Mutating a nanobody against the toxin RelE

The target is the addiction module toxin RelE from an unclassified Candidatus Omnitrophota bacterium, possibly just one domain: MYNLEISPSAFKYLEQLTKKHKNVADRIAYSLDRLRTEPLMGKKLMGELKGLRSLRVGDYRVIYCVVARKILIQVIKIGHRREIYT

The starting nanobody: QVQLVESGGGLVQAGGSLRLSCAASGSTSSIRIMGWYRQAPGKERELVAAIYTLGGILYYADSVKGRFTISRDNAKNTVYLQMNSLKPEDTAVYYCAAQLAGLPDSYWGQGTQVTVSS

Here is the predicted structure of the unmutated complex.
Amino acid sequence: MYNLEISPSAFKYLEQLTKKHKNVADRIAYSLDRLRTEPLMGKKLMGELKGLRSLRVGDYRVIYCVVARKILIQVIKIGHRREIYT
Amino acid sequence: QVQLVESGGGLVQAGGSLRLSCAASGSTSSIRIMGWYRQAPGKERELVAAIYTLGGILYYADSVKGRFTISRDNAKNTVYLQMNSLKPEDTAVYYCAAQLAGLPDSYWGQGTQVTVSS
């Protein structure tokens, strides 16, 4: 089972969602929990984002990577699908 | 309403370990984030480690990665901070904080002093 760690910026985003859109925050958290047993279920990213994966949660996206040697998932960024790459 | 009670602070030599505890009581079902902040004299309060209670998502400040471990007892709404390889720079008052779903303000504990002597 993988551990989940989160970047400062992604954590701040989740914190704001928890205050303003609690049901979205909960849905994202439950979807991230699935990565602990299914680390590769997010879509592989290409080009400049090679090595990263994107998990879709409704209109939101979670950018993450898998550090297999540490049995660790690093959540890099959380954002709305229209804003995640800006 | 939520109440937070910290324990486990103290004086320890550099290289030593301490384990902080924070027990939450009251209306705890809507807690989503529990974490530890610290404040040294003359410095701003900084977030050290936090856990999102759904799914166990973990945050660590870079200054403590690999040395500190946050964990949660699911049955007791209690979080722990295991602090290993302590340095004098870790000397501070450590505060437990909780953020509830849908609320803008956090709840804070009274703080517990951690002093690391060289």

The site spans the target's Leu4 to Ile6 strand and the helical surface from Pro8 to Arg36, with hydrophobic Phe11 and Leu14 near charged groups such as Lys19 and Asp26. Numbering is sequential along each chain, not by an antibody scheme. Every structure and outcome here is computed, and nothing has been measured.

1. Y52R+I57L+A101P. In CDR2, Tyr52 rests on target Leu14 and Ala29 and hydrogen-bonds to Thr18 and Asp26, while Ile57 meets target Ile6, Ala29 and Leu32. CDR3's Ala101 touches target Lys22. The computed result is much weaker binding, with no reliable placement of the binder. Burying arginine beside Leu14 could be costly, but any of the mutations may be responsible.

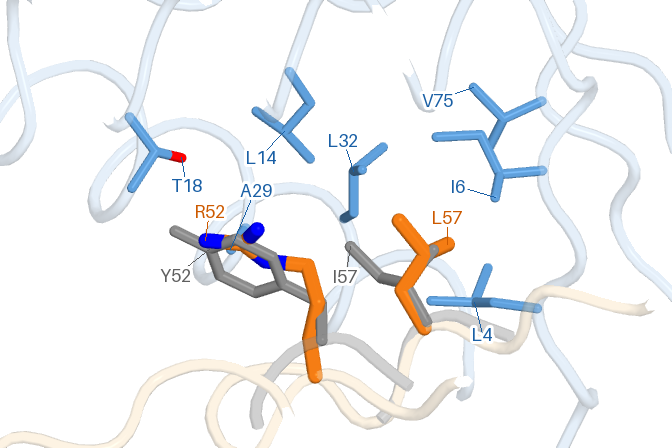
Y52R and I57L near target Ile6, Leu14, Thr18 and Leu32, with old side chains gray, new ones orange and target residues blue. Dashes in these pictures mark polar contacts in a single prediction; the description keeps to bonds found in a majority of the models.

2. L100I+G102L. In CDR3, Leu100 grazes target Thr18, and Gly102 makes a backbone-to-backbone hydrogen bond with it. With these mutations, the binder is predicted to bind more loosely. Ile100 has no persistent contact, while Leu102 keeps the bond and presses on target Lys20 and Lys22. Bulk at 102 may sit poorly among these lysines.

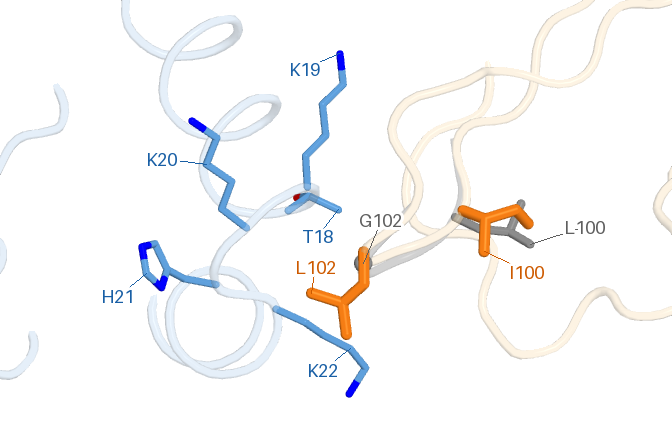
L100I and G102L beside target Thr18 to Lys22.

3. L54V+L103T. Binder Leu54 lies against target Asp26 and Tyr30, and Leu103 only brushes target Lys19. In the model, this pair neither helps nor hurts binding appreciably. Val54 touches Ala29 and Tyr30, and Thr103 stays marginal, so a smaller hydrophobe at 54 seems adequate. The starting design remains the running best.

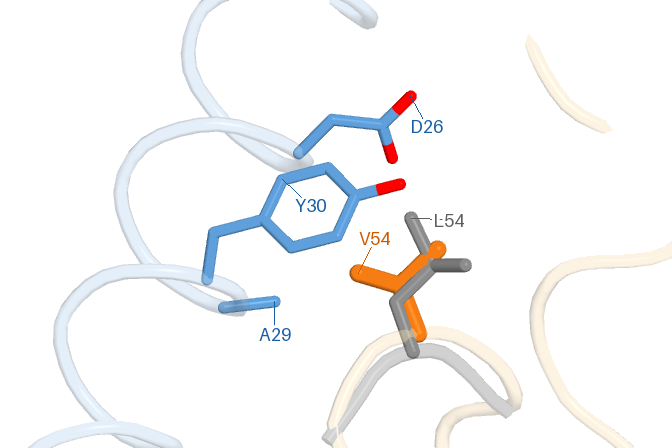
L54V with target Asp26, Ala29 and Tyr30.

4. I57L+Q99Y. Binder Ile57 sits on target Ile6, Ala29 and Leu32, while CDR3's Gln99 bonds to the target's Glu15 backbone and leans on Lys19. Computed binding is much weaker. Leu57 trades Ala29 for Leu4, and Tyr99 hydrogen-bonds to Glu15 and touches Lys19. These reasonable-looking contacts do not explain the drop.

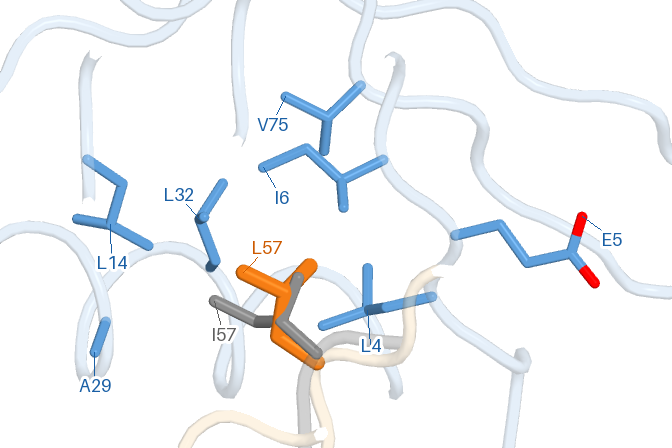
I57L among target Leu4, Ile6, Ala29 and Leu32.

5. L58W+L100A+G102Y. Binder Leu58 pairs its backbone with target Leu4 and Ile6, Leu100 skims Thr18, and Gly102 bonds to Thr18's backbone. Once mutated, the binder is expected to bind far more loosely. No dependable complex emerges, perhaps because large rings now sit at two backbone attachment points.

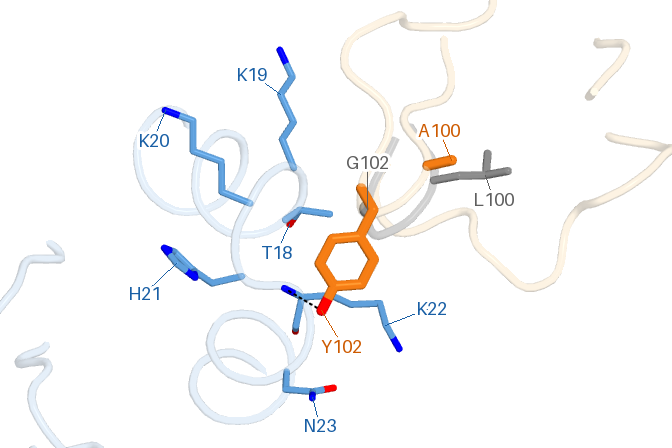
L100A and G102Y near target Thr18 to Asn23.

6. G55A. In CDR2, Gly55 hardly reaches target Leu4, Asp33 and Arg36. The mutation helps predicted binding and becomes the running best. Ala55 nestles against Ala29 and Asp33, and the backbones of binder residues 55 and 56 both hydrogen-bond to Arg36. The methyl group probably fills a small gap and steadies the loop.

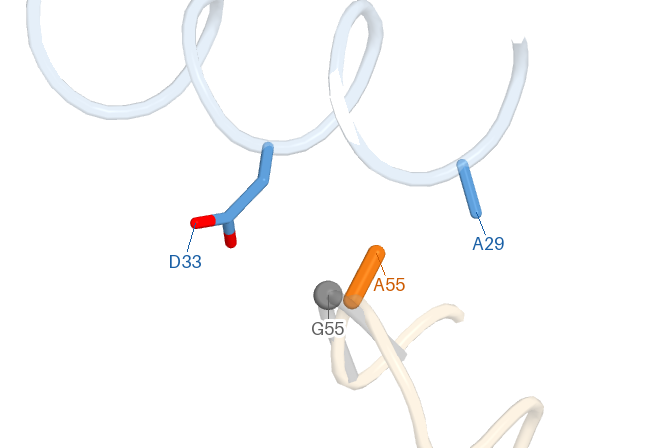
G55A beside target Ala29 and Asp33.

7. L58G+G102Y+L103F. Binder Leu58 and Gly102 hold the backbone bonds to the target strand and Thr18, respectively, while Leu103 grazes Lys19. The calculation gives much weaker binding. Gly58 loses the strand pairing, and the binder's Leu47, Tyr59 and Tyr60 each lose a contact. Tyr102 keeps its bond and meets Lys20 and Lys22, while Phe103 adds little. Glycine's flexibility may unravel the pairing, though Tyr102 could share the blame.

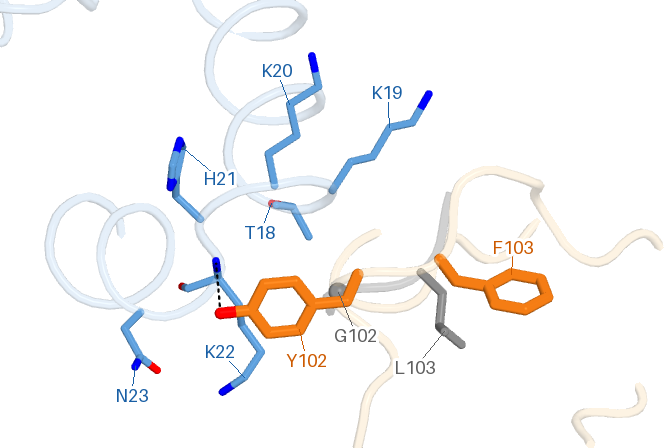
G102Y and L103F near target Thr18 to Asn23.

8. G56D+P104E. Binder Gly56 bonds through its backbone to target Arg36, and CDR3's Pro104 scarcely touches target Lys19. This variant is predicted to bind more tightly and becomes the running best. Asp56 only skirts Leu4 and Arg36, and Glu104 only skirts Lys19 and Lys20. Direct contacts explain little, but both acids lie near positive groups, suggesting longer-range attraction.

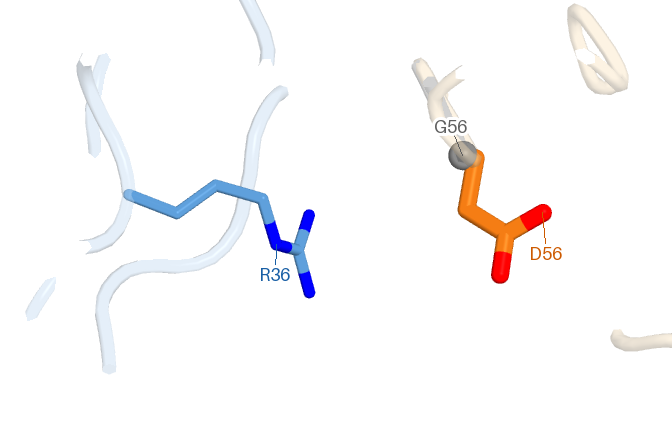
G56D next to target Arg36.

9. Y52V+Q99L+L103E. Binder Tyr52 covers target Leu14 and Ala29 and bonds to Thr18, Gln99 engages the Glu15 backbone and Lys19, and Leu103 brushes Lys19. Together the mutations improve modelled binding, and all are carried forward. Val52 meets Phe11 and Leu14, Leu99 lies on Thr18 and Lys19, and binder Glu104 gains a backbone bond to Lys19. Glu103 stays peripheral. Hydrophobic packing and extra negative charge may outweigh the lost hydrogen bonds.

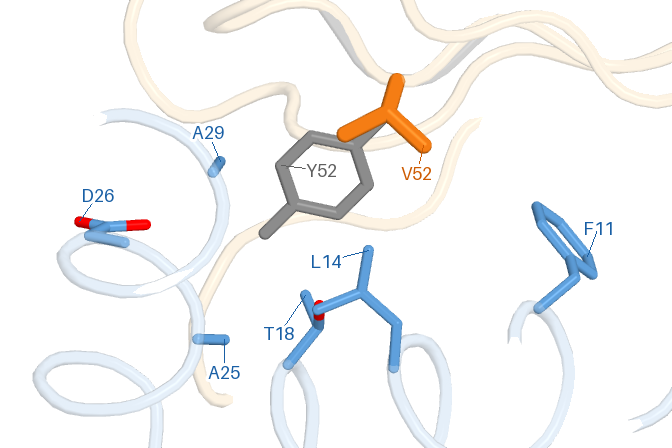
Y52V with target Phe11, Leu14, Thr18 and Ala29.

10. D56Y+G102Y. In the running best, Asp56 makes a backbone bond to target Arg36, and Gly102 makes one to Thr18. The prediction is much weaker binding. Tyr56 loses its bond, while Tyr102 keeps its own and presses on Lys20, His21 and Lys22. Binder Arg32 loses packing on Asp26 and approaches the like-charged Lys22. Removing an acid and crowding CDR3 could both contribute.

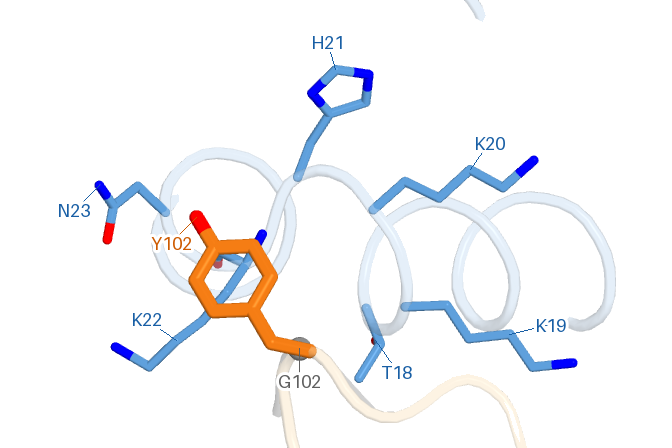
G102Y against target Thr18 to Asn23.

11. I33N+A50L+I57L. CDR1's Ile33 touches target Phe11 and Glu15, CDR2's Ala50 touches Phe11, and Ile57 now contacts Leu4, Ile6 and Leu32. So altered, the binder holds on more loosely in the model. Asn33 retains only Phe11, Leu50 stays on that ring, and Leu57 exchanges Leu32 for Glu5. A polar group beside Phe11 or poorer hydrophobic fit at 57 might explain it.

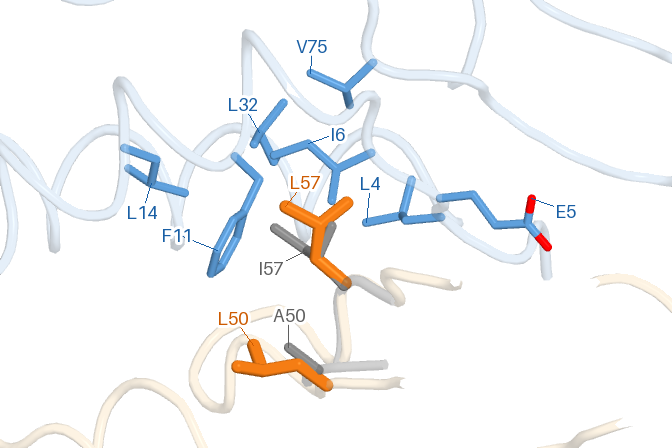
A50L and I57L near target Leu4, Ile6, Phe11 and Leu32.

12. I57V+G102S. Binder Ile57 occupies the target's Leu4, Ile6 and Leu32 patch, and Gly102 bonds to Thr18. These mutations leave predicted binding about the same and are not kept. Val57 and Ser102 preserve those contacts, suggesting that a beta-branched residue at 57 and a small one at 102 suffice. Binder Arg32 again approaches Lys22, so that repulsion alone seems tolerable.

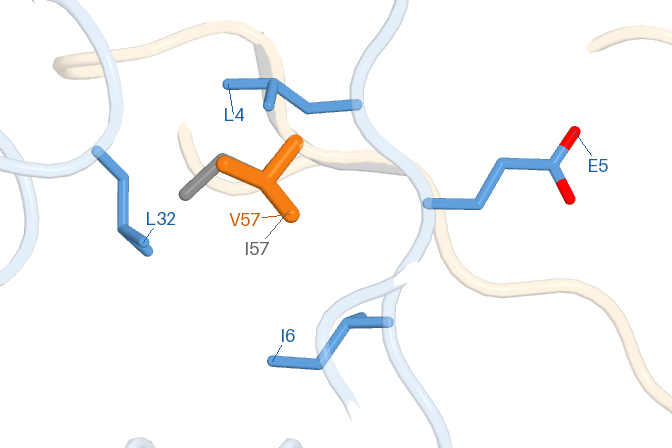
I57V against target Leu4, Ile6 and Leu32.

13. A55K+I57Y+Y59E. Binder Ala55 touches target Asp33 and bonds to Arg36, Ile57 covers Leu4, Ile6 and Leu32, and CDR2's Tyr59 rests on Ser7, Pro8 and Phe11. Computed binding is far weaker, and the complex cannot be placed with confidence. Lysine near Arg36, a ring at 57 and an acid beside Phe11 are all plausible causes.

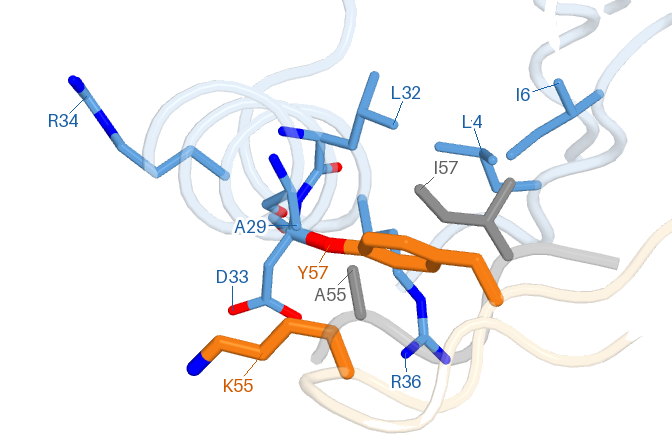
A55K and I57Y near target Ile6, Leu32, Asp33 and Arg36.

14. I33Q+D56W+L99V. Binder Ile33 contacts target Phe11 and Glu15, Asp56 bonds to Arg36, and Leu99 lies on Thr18 and Lys19. This variant is expected to bind much more loosely. Gln33 and Val99 keep the old partners, with Val99 adding Glu15. Trp56 makes only glancing contacts, and both it and binder Ala55 lose their bonds to Arg36, which makes disruption of this turn a likely contributor.

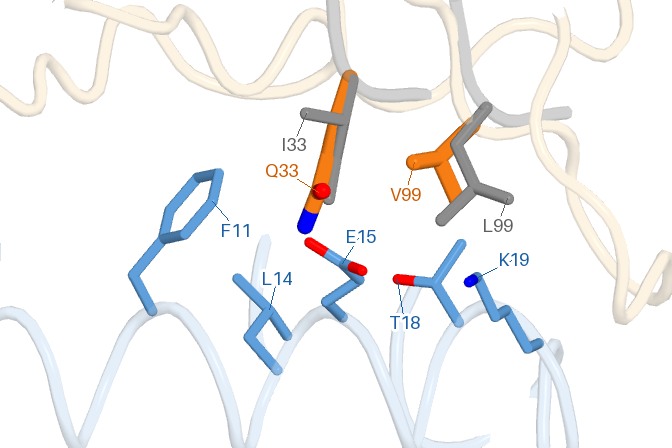
I33Q and L99V with target Phe11, Glu15, Thr18 and Lys19.

15. D56N+Y59E. Binder Asp56 has its backbone bond to target Arg36, and Tyr59 spreads over Ser7, Pro8 and Phe11. The pair hurts predicted binding. Asn56 lacks the bond, while Glu59 touches Ile6 and Phe11 but leaves Ser7 and Pro8. Either the lost charge at 56 or the lost aromatic surface at 59 could matter.

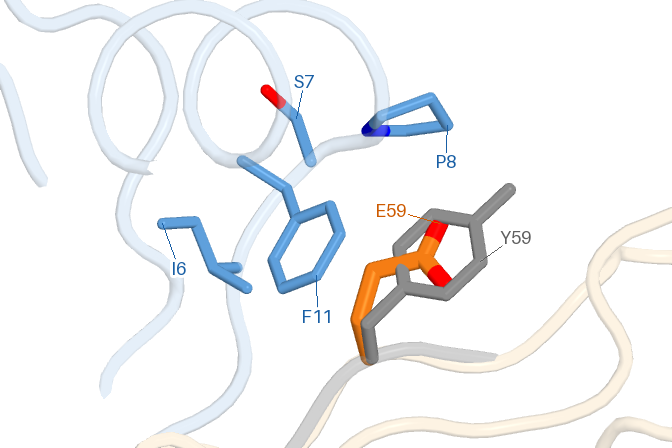
Y59E beside target Ile6, Ser7, Pro8 and Phe11.

16. L99R+L100A. Binder Leu99 rests on target Thr18 and Lys19, and Leu100 grazes Thr18. Computed binding is essentially unaltered, so the running best stays. Arg99 keeps that packing and forms a salt bridge with Glu15, but also sits near positive Lys19, and the effects may cancel. Ala100 remains marginal, and binder Glu104 swaps its backbone bond to Lys19 for a salt bridge.

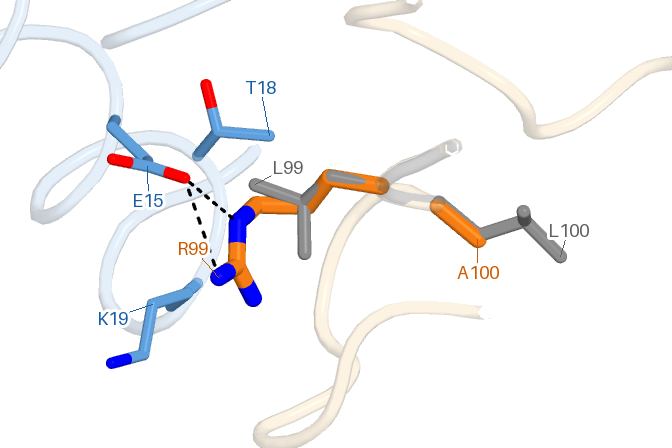
L99R and L100A with target Glu15, Thr18 and Lys19.

The overall best is variant 9, carrying Y52V+G55A+G56D+Q99L+L103E+P104E, with a confidently modelled interface and far better predicted binding than the start: QVQLVESGGGLVQAGGSLRLSCAASGSTSSIRIMGWYRQAPGKERELVAAIVTLADILYYADSVKGRFTISRDNAKNTVYLQMNSLKPEDTAVYYCAALLAGEEDSYWGQGTQVTVSS

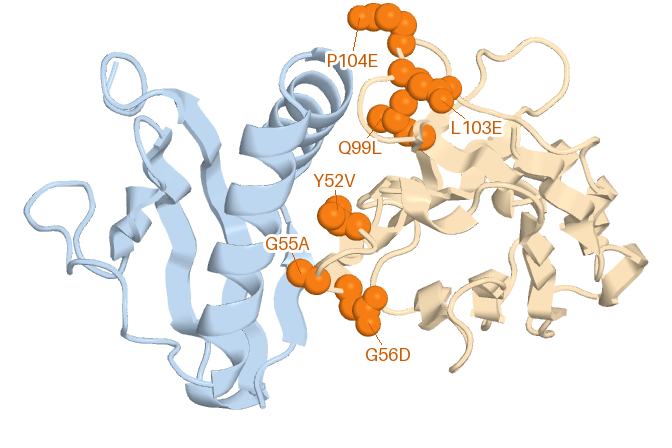
The final complex, with the target pale blue, the binder pale orange and side chains that differ from the start as orange spheres.

The predictions favor a binder that pairs its backbone with target Leu4 and Ile6, as Leu58 does, and covers the neighboring hydrophobic surface. Binder Ile33, Leu47, Ala50, Val52 and Tyr59 surround target Phe11, while isoleucine or valine at 57 suits Leu4, Ile6 and Leu32. Leucine or valine at 54 serves against Tyr30, and binder Arg32 supplies a salt bridge to Asp26.

Around that core, they favor alanine at 55, the only mutation tested alone, and glycine or serine at 102, whose backbone bonds to target Thr18. Acids at 56, 103 and 104 appear to complement target Arg36, Lys19 and Lys20, and in the final model Glu104 forms a salt bridge with Lys20. Position 99 accommodates leucine or arginine, while 100 contributes little direct contact.

The predictions disfavor variants with bulky residues at 56 or 102, leucine or tyrosine at 57, glycine or tryptophan at 58, or polar replacements at 33 or 59. All of these came with other mutations, so their individual costs remain inferences.